# An antibody Fv against an archaeal DUF424 protein

Our target is a DUF424 domain-containing protein from Archaea. The site spans several strands, their neighbouring loops and a short stretch of helix, mixing charged side chains with hydrophobic patches.

Here is the target: MPIRMKVYHRGKETLVAAADADLIGKTFREGKLKIEVGKFYEGDVVTEEAFLDHLKLATIGNFVGKETIDAAKRGGYASDDGVLWIGGVPHAQYVLMIG

And here is our starting antibody: VH: EVQLVESGGGLVQPGGSLRLSCAASGFTIENDYMNWVRQAPGKGLEWVGEIGRYSDGSTTHYAESVKGRFTISRDDSKNSLYLQMNSLKTEDTAVYYCARFNPFEGPVRLDGDTLDPWGQGTTVTVSS VL: DIVMTQTPLSLSVTPGQPASISCKSSQSLLSDGDAHWLNWVLQKPGQSPQRLIYEGSNRDSGVPDRFSGSGSGTDFTLKISRVEAEDVGVYYCMQTLDLTTFGQGTKLEIK

A model of the two together, with the target as the first chain:
């Protein structure tokens, strides 16, 4: 499954938004919660290696989909405790603590 | 439900002080950029200042018109944002809103909620 | 500071007709990821402001598809394809790239 990745810069923040390619453009619901996998995630197709290289510089990571989150876990940017499942789709976030 | 409620507005003389509060519910303010915005009678919106994420050291920034007179703070245990206003001037007369301006759109939310809520405002009148 | 300039400042439209509001920034609002840090906010009479469009062109939840945002770099446009009575209010463009600043506002009225 290809990973789609988009990098955002604002002030001192660097955000890596990434999602499984087949989720782009879809919305998933469970109860009152939803996940919208919109243009925020619609970036370049990247390898896992390129994805993890960008995460080395990130202050925030925002990940949707099993393949993307598994890749983030392998790099140490996500853990099982931080995964929220909505409508069968997982979401996880990475936040770099800056003192 | 995501909600912001401002309070503490009132009538004050020039040179006086007020402290505004903004209570948040439905989300935790410590990891969001929180803002104060004001609107003078019959005028447009004017940004007052921001406080950044706790994970980013809660850094504050202010509009030049209020720098040195206004202070933004956050009490994460009460999930509340504050605006301390000192040395008030007649041009500070406005409705004051608190708002979350999330710099990054996130995918998970309650169906029907906005990611960038605004409060309903509290009125500050500076008049002699 | 990034200065936001809106035109027109006032707009009077017959119901069912289109409306267009321009917003120009003093510097590019584009980030490395093709994101435009430009939002459109509507304040209806007697109400608090509410976001309509984020990142230049994305409609917020519950915003009718007659609203569209476009533009890039320094030049942005909000269009309403068919104005309805409920669309009255003041429209602001708003940048969030470097702190936050608002345009002067555009008051939309019905003829």
């Amino acid at each position: 499954m290809p990973i789609r990745m988009k990098v955002y810069h604002r002030g001192k923040e660097t955000l890596v938004a990434a999602a499984d390619a087949d989720l782009i453009g879809k919305t998933f619901r469970e109860g009152k919660l939803k996940i919208e996998v919109g243009k925020f995630y619609e970036g370049d197709v990247v390898t896992e290696e390129a994805f993890l290289d960008h995460l080395k510089l990130a202050t925030i990571g925002n990940f949707v989909g099993k393949e993307t989150i598994d890749a983030a876990k392998r790099g140490g940017y996500a853990s099982d405790d931080g995964v929220l499942w909505i409508g069968g789709v997982p979401h996880a976030q990475y936040v770099l603590m800056i003192g | 439900e995501v909600q912001l409620v401002e309070s503490g507005g009132g009538l004050v003389q020039p040179g006086g002080s007020l402290r505004l509060s903004c209570a948040a519910s439905g989300f935790t303010i410590e990891n969001d950029y929180m803002n104060w915005v004001r609107q003078a009678p019959g005028k447009g919106l004017e940004w007052v200042g921001e406080i950044g994420r706790y994970s980013d050291g809660s850094t504050t920034h202010y509009a030049e018109s209020v720098k040195g007179r206004f202070t933004i703070s956050r009490d994460d245990s009460k999930n509340s944002l504050y605006l301390q206003m000192n040395s008030l001037k007649t041009e500070d007369t406005a409705v004051y809103y608190c708002a979350r301006f999330n710099p990054f759109e996130g995918p998970v939310r309650l169906d029907g909620d906005t990611l960038d809520p605004w409060g309903q405002g509290t009125t500050v009148t500076v008049s002699s | 500071d990034i200065v936001m300039t809106q035109t027109p400042l006032s707009l009077s439209v017959t119901p069912g007709q289109p409306a267009s509001i321009s917003c120009k920034s003093s510097q590019s609002l584009l980030s490395d990821g093709d994101a435009h840090w430009l939002n459109w906010v509507l304040q209806k009479p007697g109400q608090s402001p509410q976001r309509l469009i984020y990142e230049g062109s994305n409609r917020d939840s519950g915003v009718p598809d007659r609203f569209s945002g476009s533009g890039s770099g320094t030049d942005f446009t909000l269009k309403i394809s068919r104005v309805e009575a409920e669309d009255v209010g003041v429209y602001y463009c708003m940048q969030t790239l470097d702190l936050t600043t608002f345009g002067q506002g555009t008051k939309l009225e019905i003829k």

Every structure and binding effect we discuss is computed, not measured. Binder residues are marked heavy or light and numbered sequentially along each chain; unmarked residues are the target's.

At the start, CDR-H2 sits near Glu13 and the target's C-terminus, CDR-H3 reaches from Arg10 to Lys34, and CDR-L1 lies along Val7 to His9.

## CDR-H2 and CDR-L1

If the binder takes on heavy Ser55Gly and light Ala35Leu, its predicted engagement improves. Glycine gives up serine's contact with Met97, keeps the backbone hydrogen bond to Ile98 and adds one to Gly99, perhaps because it lets the backbones approach more freely. Leucine rests against Tyr8, as alanine did. We cannot divide the credit, and both swaps enter our working design.

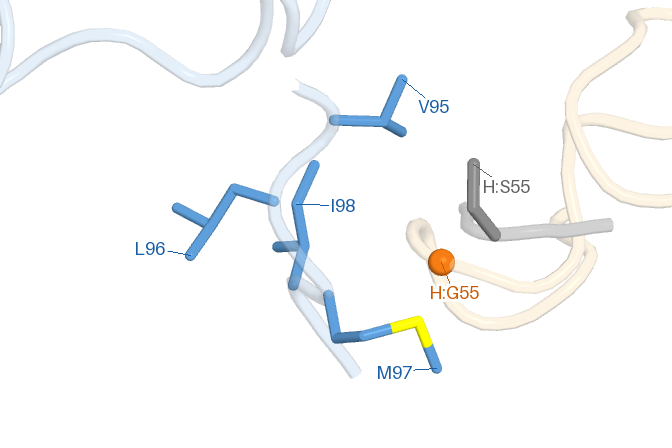
Heavy Ser55Gly beside Val95 to Ile98, with the old side chain gray, the new residue orange and the target blue. Here and below, any dashes link polar atoms that lie close in one sampled model; the discussion ignores those that don't recur across predictions.

Next come heavy Asp56Gly, light Asp32Ser and light Asp98Glu, a mutant predicted to be on par with the working design. Glycine removes a negative charge near Glu13. Serine bonds to the backbones of Val7 and His9 but loses the His9 side chain, while light position 98 makes no steady contact either way. We keep none of them.

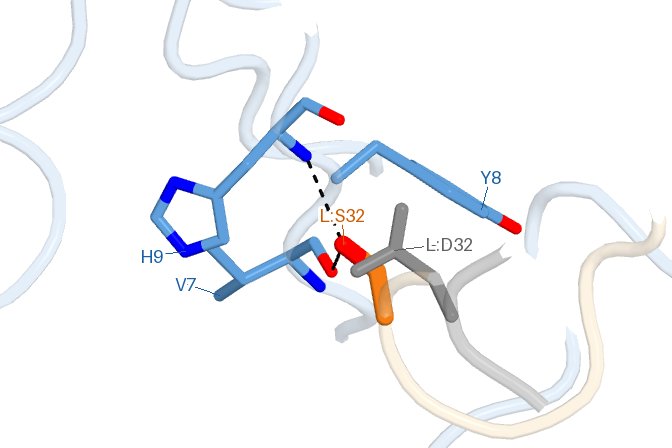
Light Asp32Ser beside Val7, Tyr8 and His9.

## Along CDR-H3

Benchmarked against the working design, heavy Phe104Arg with heavy Arg109Tyr ranks far lower for predicted binding. The phenylalanine was nestled among Tyr8, Arg10, Glu13, Leu15 and Ile60, and the original arginine paired with Glu36. A charge may fit poorly in that partly greasy pocket, but this mutant has no reliable modelled placement to check.

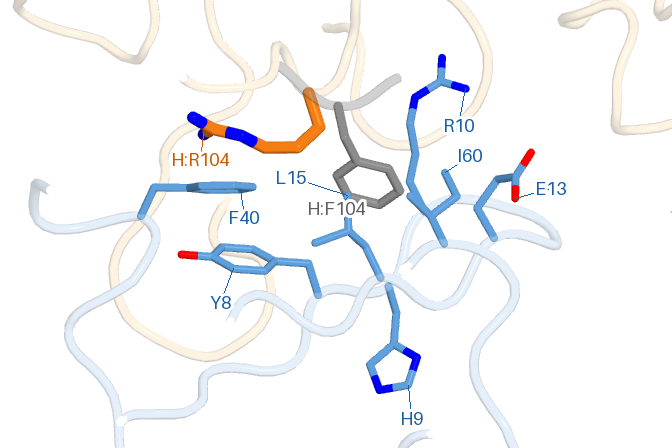
Heavy Phe104Arg with Tyr8, Arg10, Leu15 and Ile60.

The mutant carrying heavy Asp111Glu and light Asp32Ser roughly keeps its predicted affinity. The longer acid retains the Arg29 salt bridge and the Lys32 backbone bond, although its bridge to Lys34 becomes simple packing. Serine holds only the backbone of His9. The working design stands.

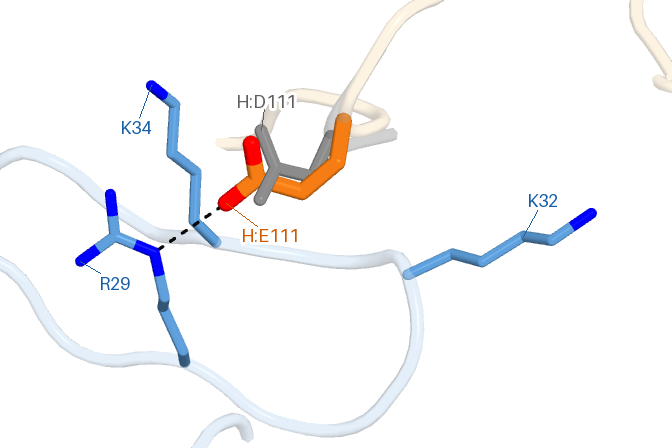
Heavy Asp111Glu with Arg29, Lys32 and Lys34.

## The C-terminal tail and the Lys34 strand

When you put heavy Gly55Met and light Ser31His into the binder, predicted affinity falls. Methionine lies against Val95 and Met97, and histidine gains contacts from Lys6 to Tyr8. However, the backbone bonds to Ile98 and Gly99 disappear, and the extra packing apparently cannot compensate.

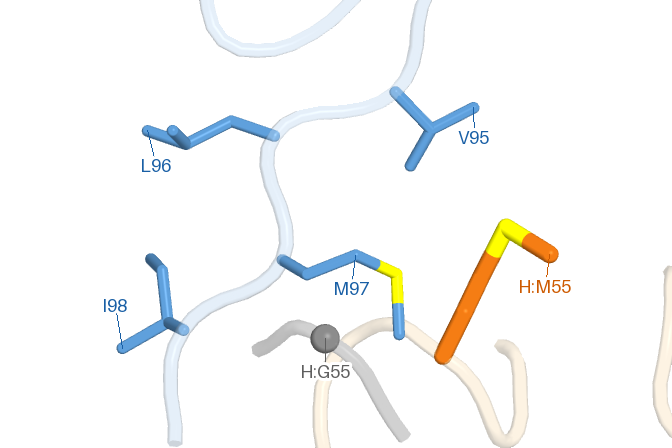
Heavy Gly55Met beside Val95 to Ile98.

If the binder takes on heavy Gly55Ser and heavy Arg109Lys, we expect its engagement to be severely impaired. Serine only grazes the tail, losing glycine's backbone bonds. Lysine merely brushes Lys34 and Glu36, where arginine made a backbone bond and a salt bridge. Two regions loosen together, so we cannot blame either swap alone.

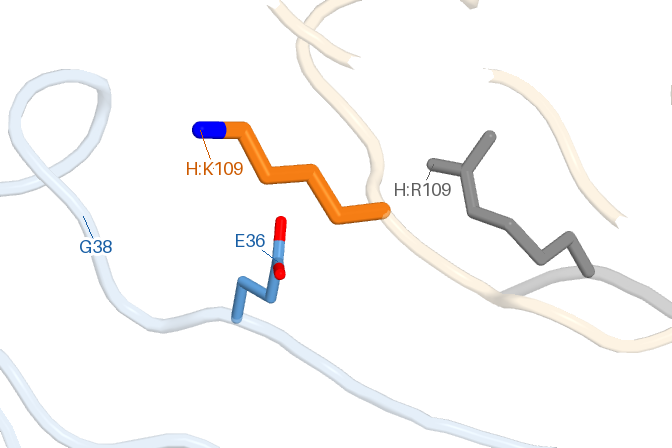
Heavy Arg109Lys near Glu36 and Gly38, with the old binder laid onto the new pose.

## Around Arg10 and Glu13

Against the working design, the combination of heavy Tyr33Glu, heavy Pro103Ser and heavy Arg109Leu ranks lower for computed binding. Glutamate trades tyrosine's hydrogen bond and packing with Glu13 for a salt bridge to Arg10, while serine abandons proline's contact with Arg10. Leucine holds Lys34 but cannot pair with Glu36. The new salt bridge seems too little in exchange.

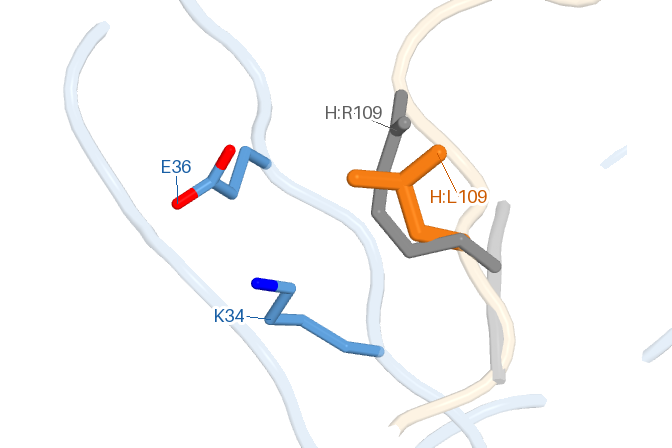
Heavy Arg109Leu with Lys34 and Glu36.

The mutant with heavy Asp56Gln and light Thr100Pro keeps about the same modelled affinity. Glutamine replaces a like charge near Glu13 with packing and bonds to the Lys12 backbone; light position 100 has no lasting contact before or after. Losses elsewhere, including heavy Gly55's bond to Gly99, may offset the gains. Neither swap is retained.

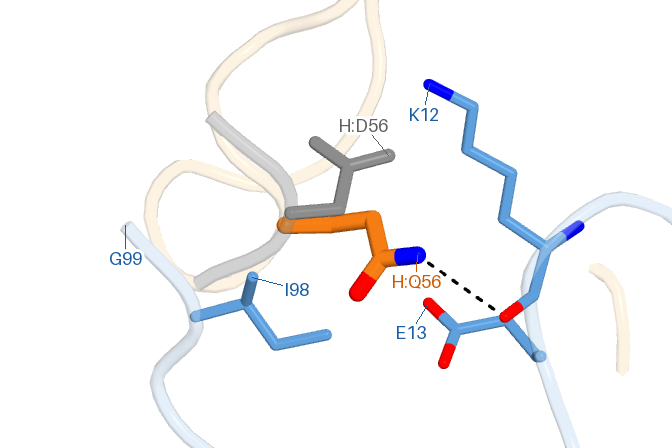
Heavy Asp56Gln with Lys12, Glu13, Ile98 and Gly99.

## Near Phe40 and the tail

Now take heavy Gly55Tyr, heavy Phe104Glu and light Glu55Arg: the prediction is a far looser binder. These put bulk beside the tail, an acid in the phenylalanine's pocket and a reversed charge near Phe40. No trustworthy pose emerges to explain the result, though both mutants that put a charge at heavy position 104 fare very poorly.

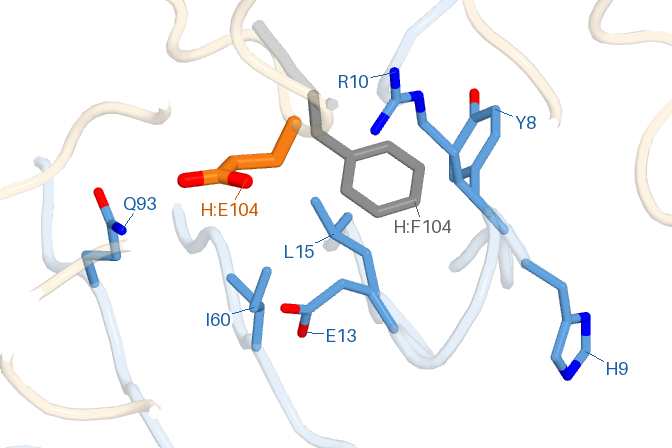
Heavy Phe104Glu with Tyr8, Arg10, Glu13, Leu15 and Ile60.

When you introduce heavy Gly55Leu and light Glu55Tyr, computed affinity drops. Tyrosine settles against Phe40, which glutamate hardly reached, and leucine touches Thr59, Leu96 and Ile98. As with methionine, though, glycine's backbone bonds are gone, suggesting that they matter more here than added hydrophobic surface.

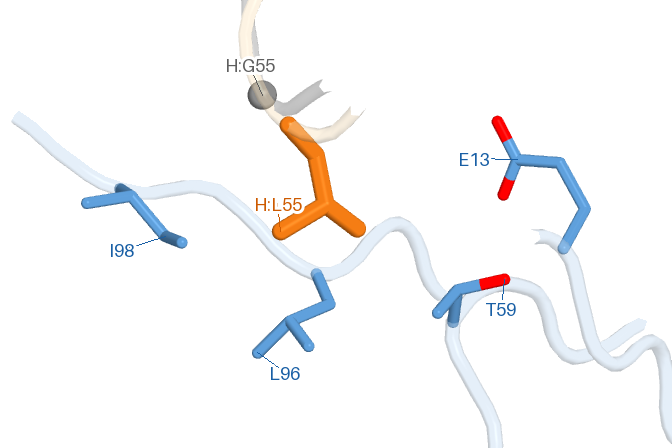
Heavy Gly55Leu near Thr59, Leu96 and Ile98, with the old binder superimposed on the new pose.

## The Lys12 and Lys32 loops

If the binder takes on heavy Asp56Leu and heavy Arg109Lys, its engagement is predicted to strengthen. Where aspartate faced the like charge of Glu13, leucine fits among Lys12, Glu13, Thr59 and Ile98, and its backbone bonds to Lys12. Remember that even charged residues offer carbon stems to pack against. Glycine and glutamine also removed the charge, in mutants with no net gain, so leucine's broader packing may be the difference.

The new lysine loses the Glu36 salt bridge but this time keeps the Lys34 backbone bond, so its effect appears to depend on context. Both swaps join the working design.

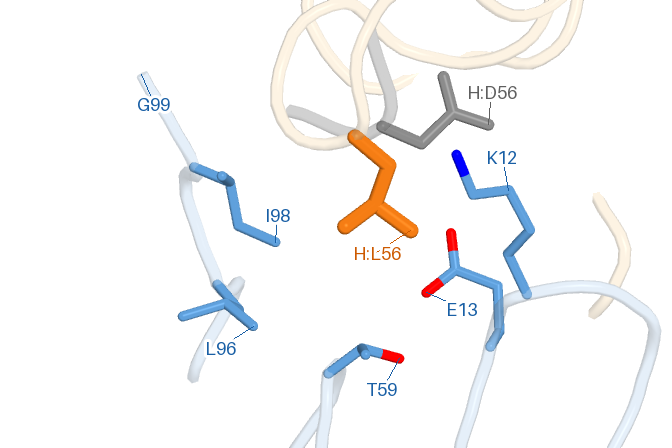
Heavy Asp56Leu with Lys12, Glu13, Thr59 and Ile98.

Now consider heavy Gly106Pro, heavy Leu110Arg and heavy Asp113Glu, predicted to bind far more tightly than that updated design. The contacts do not explain this. Heavy positions 106 and 113 make no steady contact before or after, and arginine keeps leucine's packing with Leu33 while losing Lys32. Proline might stiffen the loop favorably, but that is conjecture. We carry all three forward.

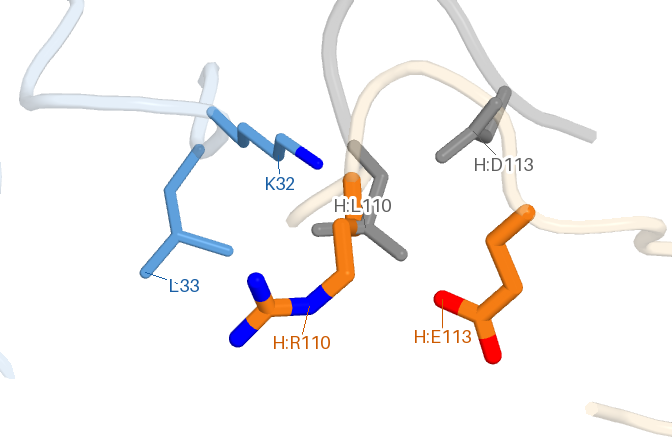
Heavy Leu110Arg and heavy Asp113Glu, shown with Lys32 and Leu33.

## Across the strands

Compared with this working design, heavy Arg53Ile with heavy Pro103Gly ranks far lower for predicted binding. Isoleucine touches Ile60 but cannot reproduce arginine's salt bridge to Glu13 or its bonds to the Thr59 and Leu96 backbones. Glycine lets go of Arg10, and nearby heavy Leu56 loses Lys12 and Ile98. Either swap, or both, may be responsible.

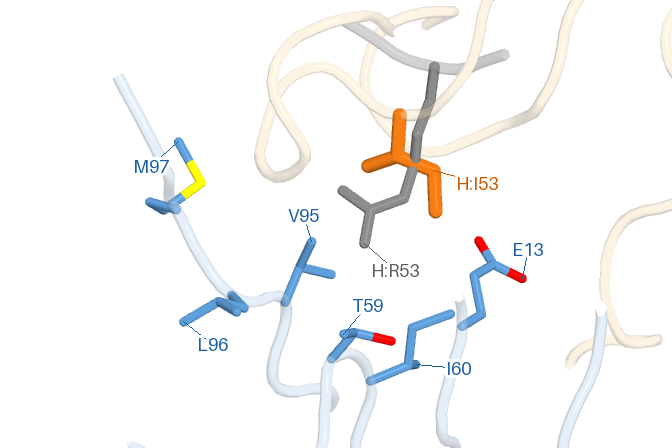
Heavy Arg53Ile with Glu13, Thr59, Ile60 and Leu96.

The mutant combining heavy Asp111Glu, light Asp32Ser and light Trp37Phe roughly holds its computed affinity. Glutamate loses the Arg29 salt bridge but keeps Lys32, serine retains the bond to the His9 backbone, and phenylalanine takes over tryptophan's contact with Arg10. These positions seem tolerant, but we leave them as they were.

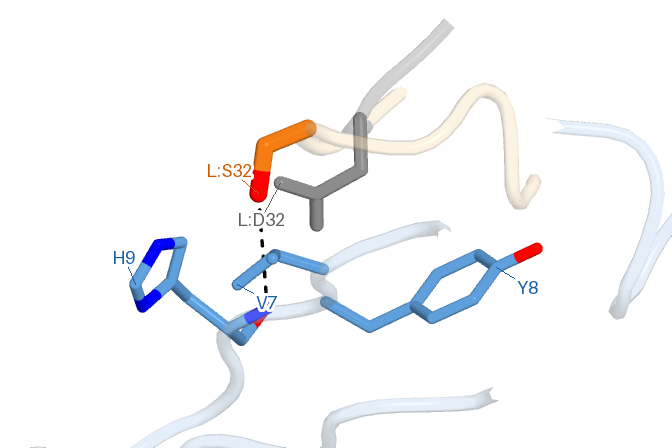
Light Asp32Ser alongside Val7 to His9.

When you put in heavy Pro103Glu and heavy Pro107His, expected affinity falls. Glutamate gains a salt bridge to Arg10 but loses the backbone bond there. Histidine meets Phe40 and Tyr41 instead of Asn62, His91 and Gln93, and neighbouring heavy Val108 leaves Leu33 and Leu84. The loop may be shifting out of its seat.

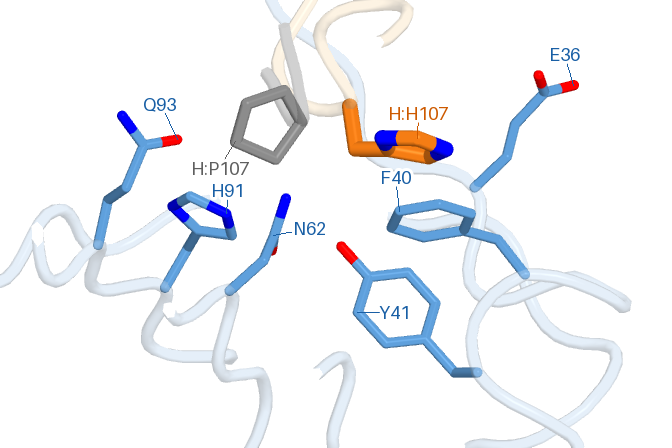
Heavy Pro107His with Phe40, Tyr41, Asn62, His91 and Gln93.

## The whole interface

Our best design carries heavy Ser55Gly, Asp56Leu, Gly106Pro, Arg109Lys, Leu110Arg and Asp113Glu, together with light Ala35Leu. Its predicted binding is far better than at the start.

Here is its sequence: VH: EVQLVESGGGLVQPGGSLRLSCAASGFTIENDYMNWVRQAPGKGLEWVGEIGRYGLGSTTHYAESVKGRFTISRDDSKNSLYLQMNSLKTEDTAVYYCARFNPFEPPVKRDGETLDPWGQGTTVTVSS VL: DIVMTQTPLSLSVTPGQPASISCKSSQSLLSDGDLHWLNWVLQKPGQSPQRLIYEGSNRDSGVPDRFSGSGSGTDFTLKISRVEAEDVGVYYCMQTLDLTTFGQGTKLEIK

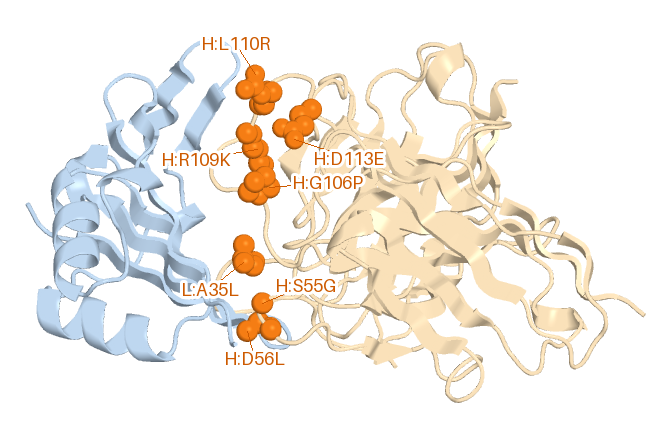
The final complex, with the target pale blue, the binder pale orange and the changed side chains as orange spheres.

So what does this target want? In CDR-H2, the predictions favor arginine at heavy 53 to reach Glu13 and nearby backbone, glycine at heavy 55 to lie along the tail, and leucine at heavy 56 to pack between Lys12 and Ile98. In CDR-H3, they favor an aromatic ring at heavy 104, prolines at heavy 103 and 107, hydrophobic packing from heavy Val108, and backbone bonds from heavy 109 and 111 to Lys34 and Lys32. Heavy Pro106, Arg110 and Glu113 are supported only as a group. On the light chain, the favored design covers Tyr8 and Phe40 with leucine at 35, and Arg10 with an aromatic ring at 37.

Because swaps always come together, each preference is an inference. Still, the predictions argue against bulk at heavy 55, charge at heavy 104, and trading backbone hydrogen bonds for extra packing or a new salt bridge.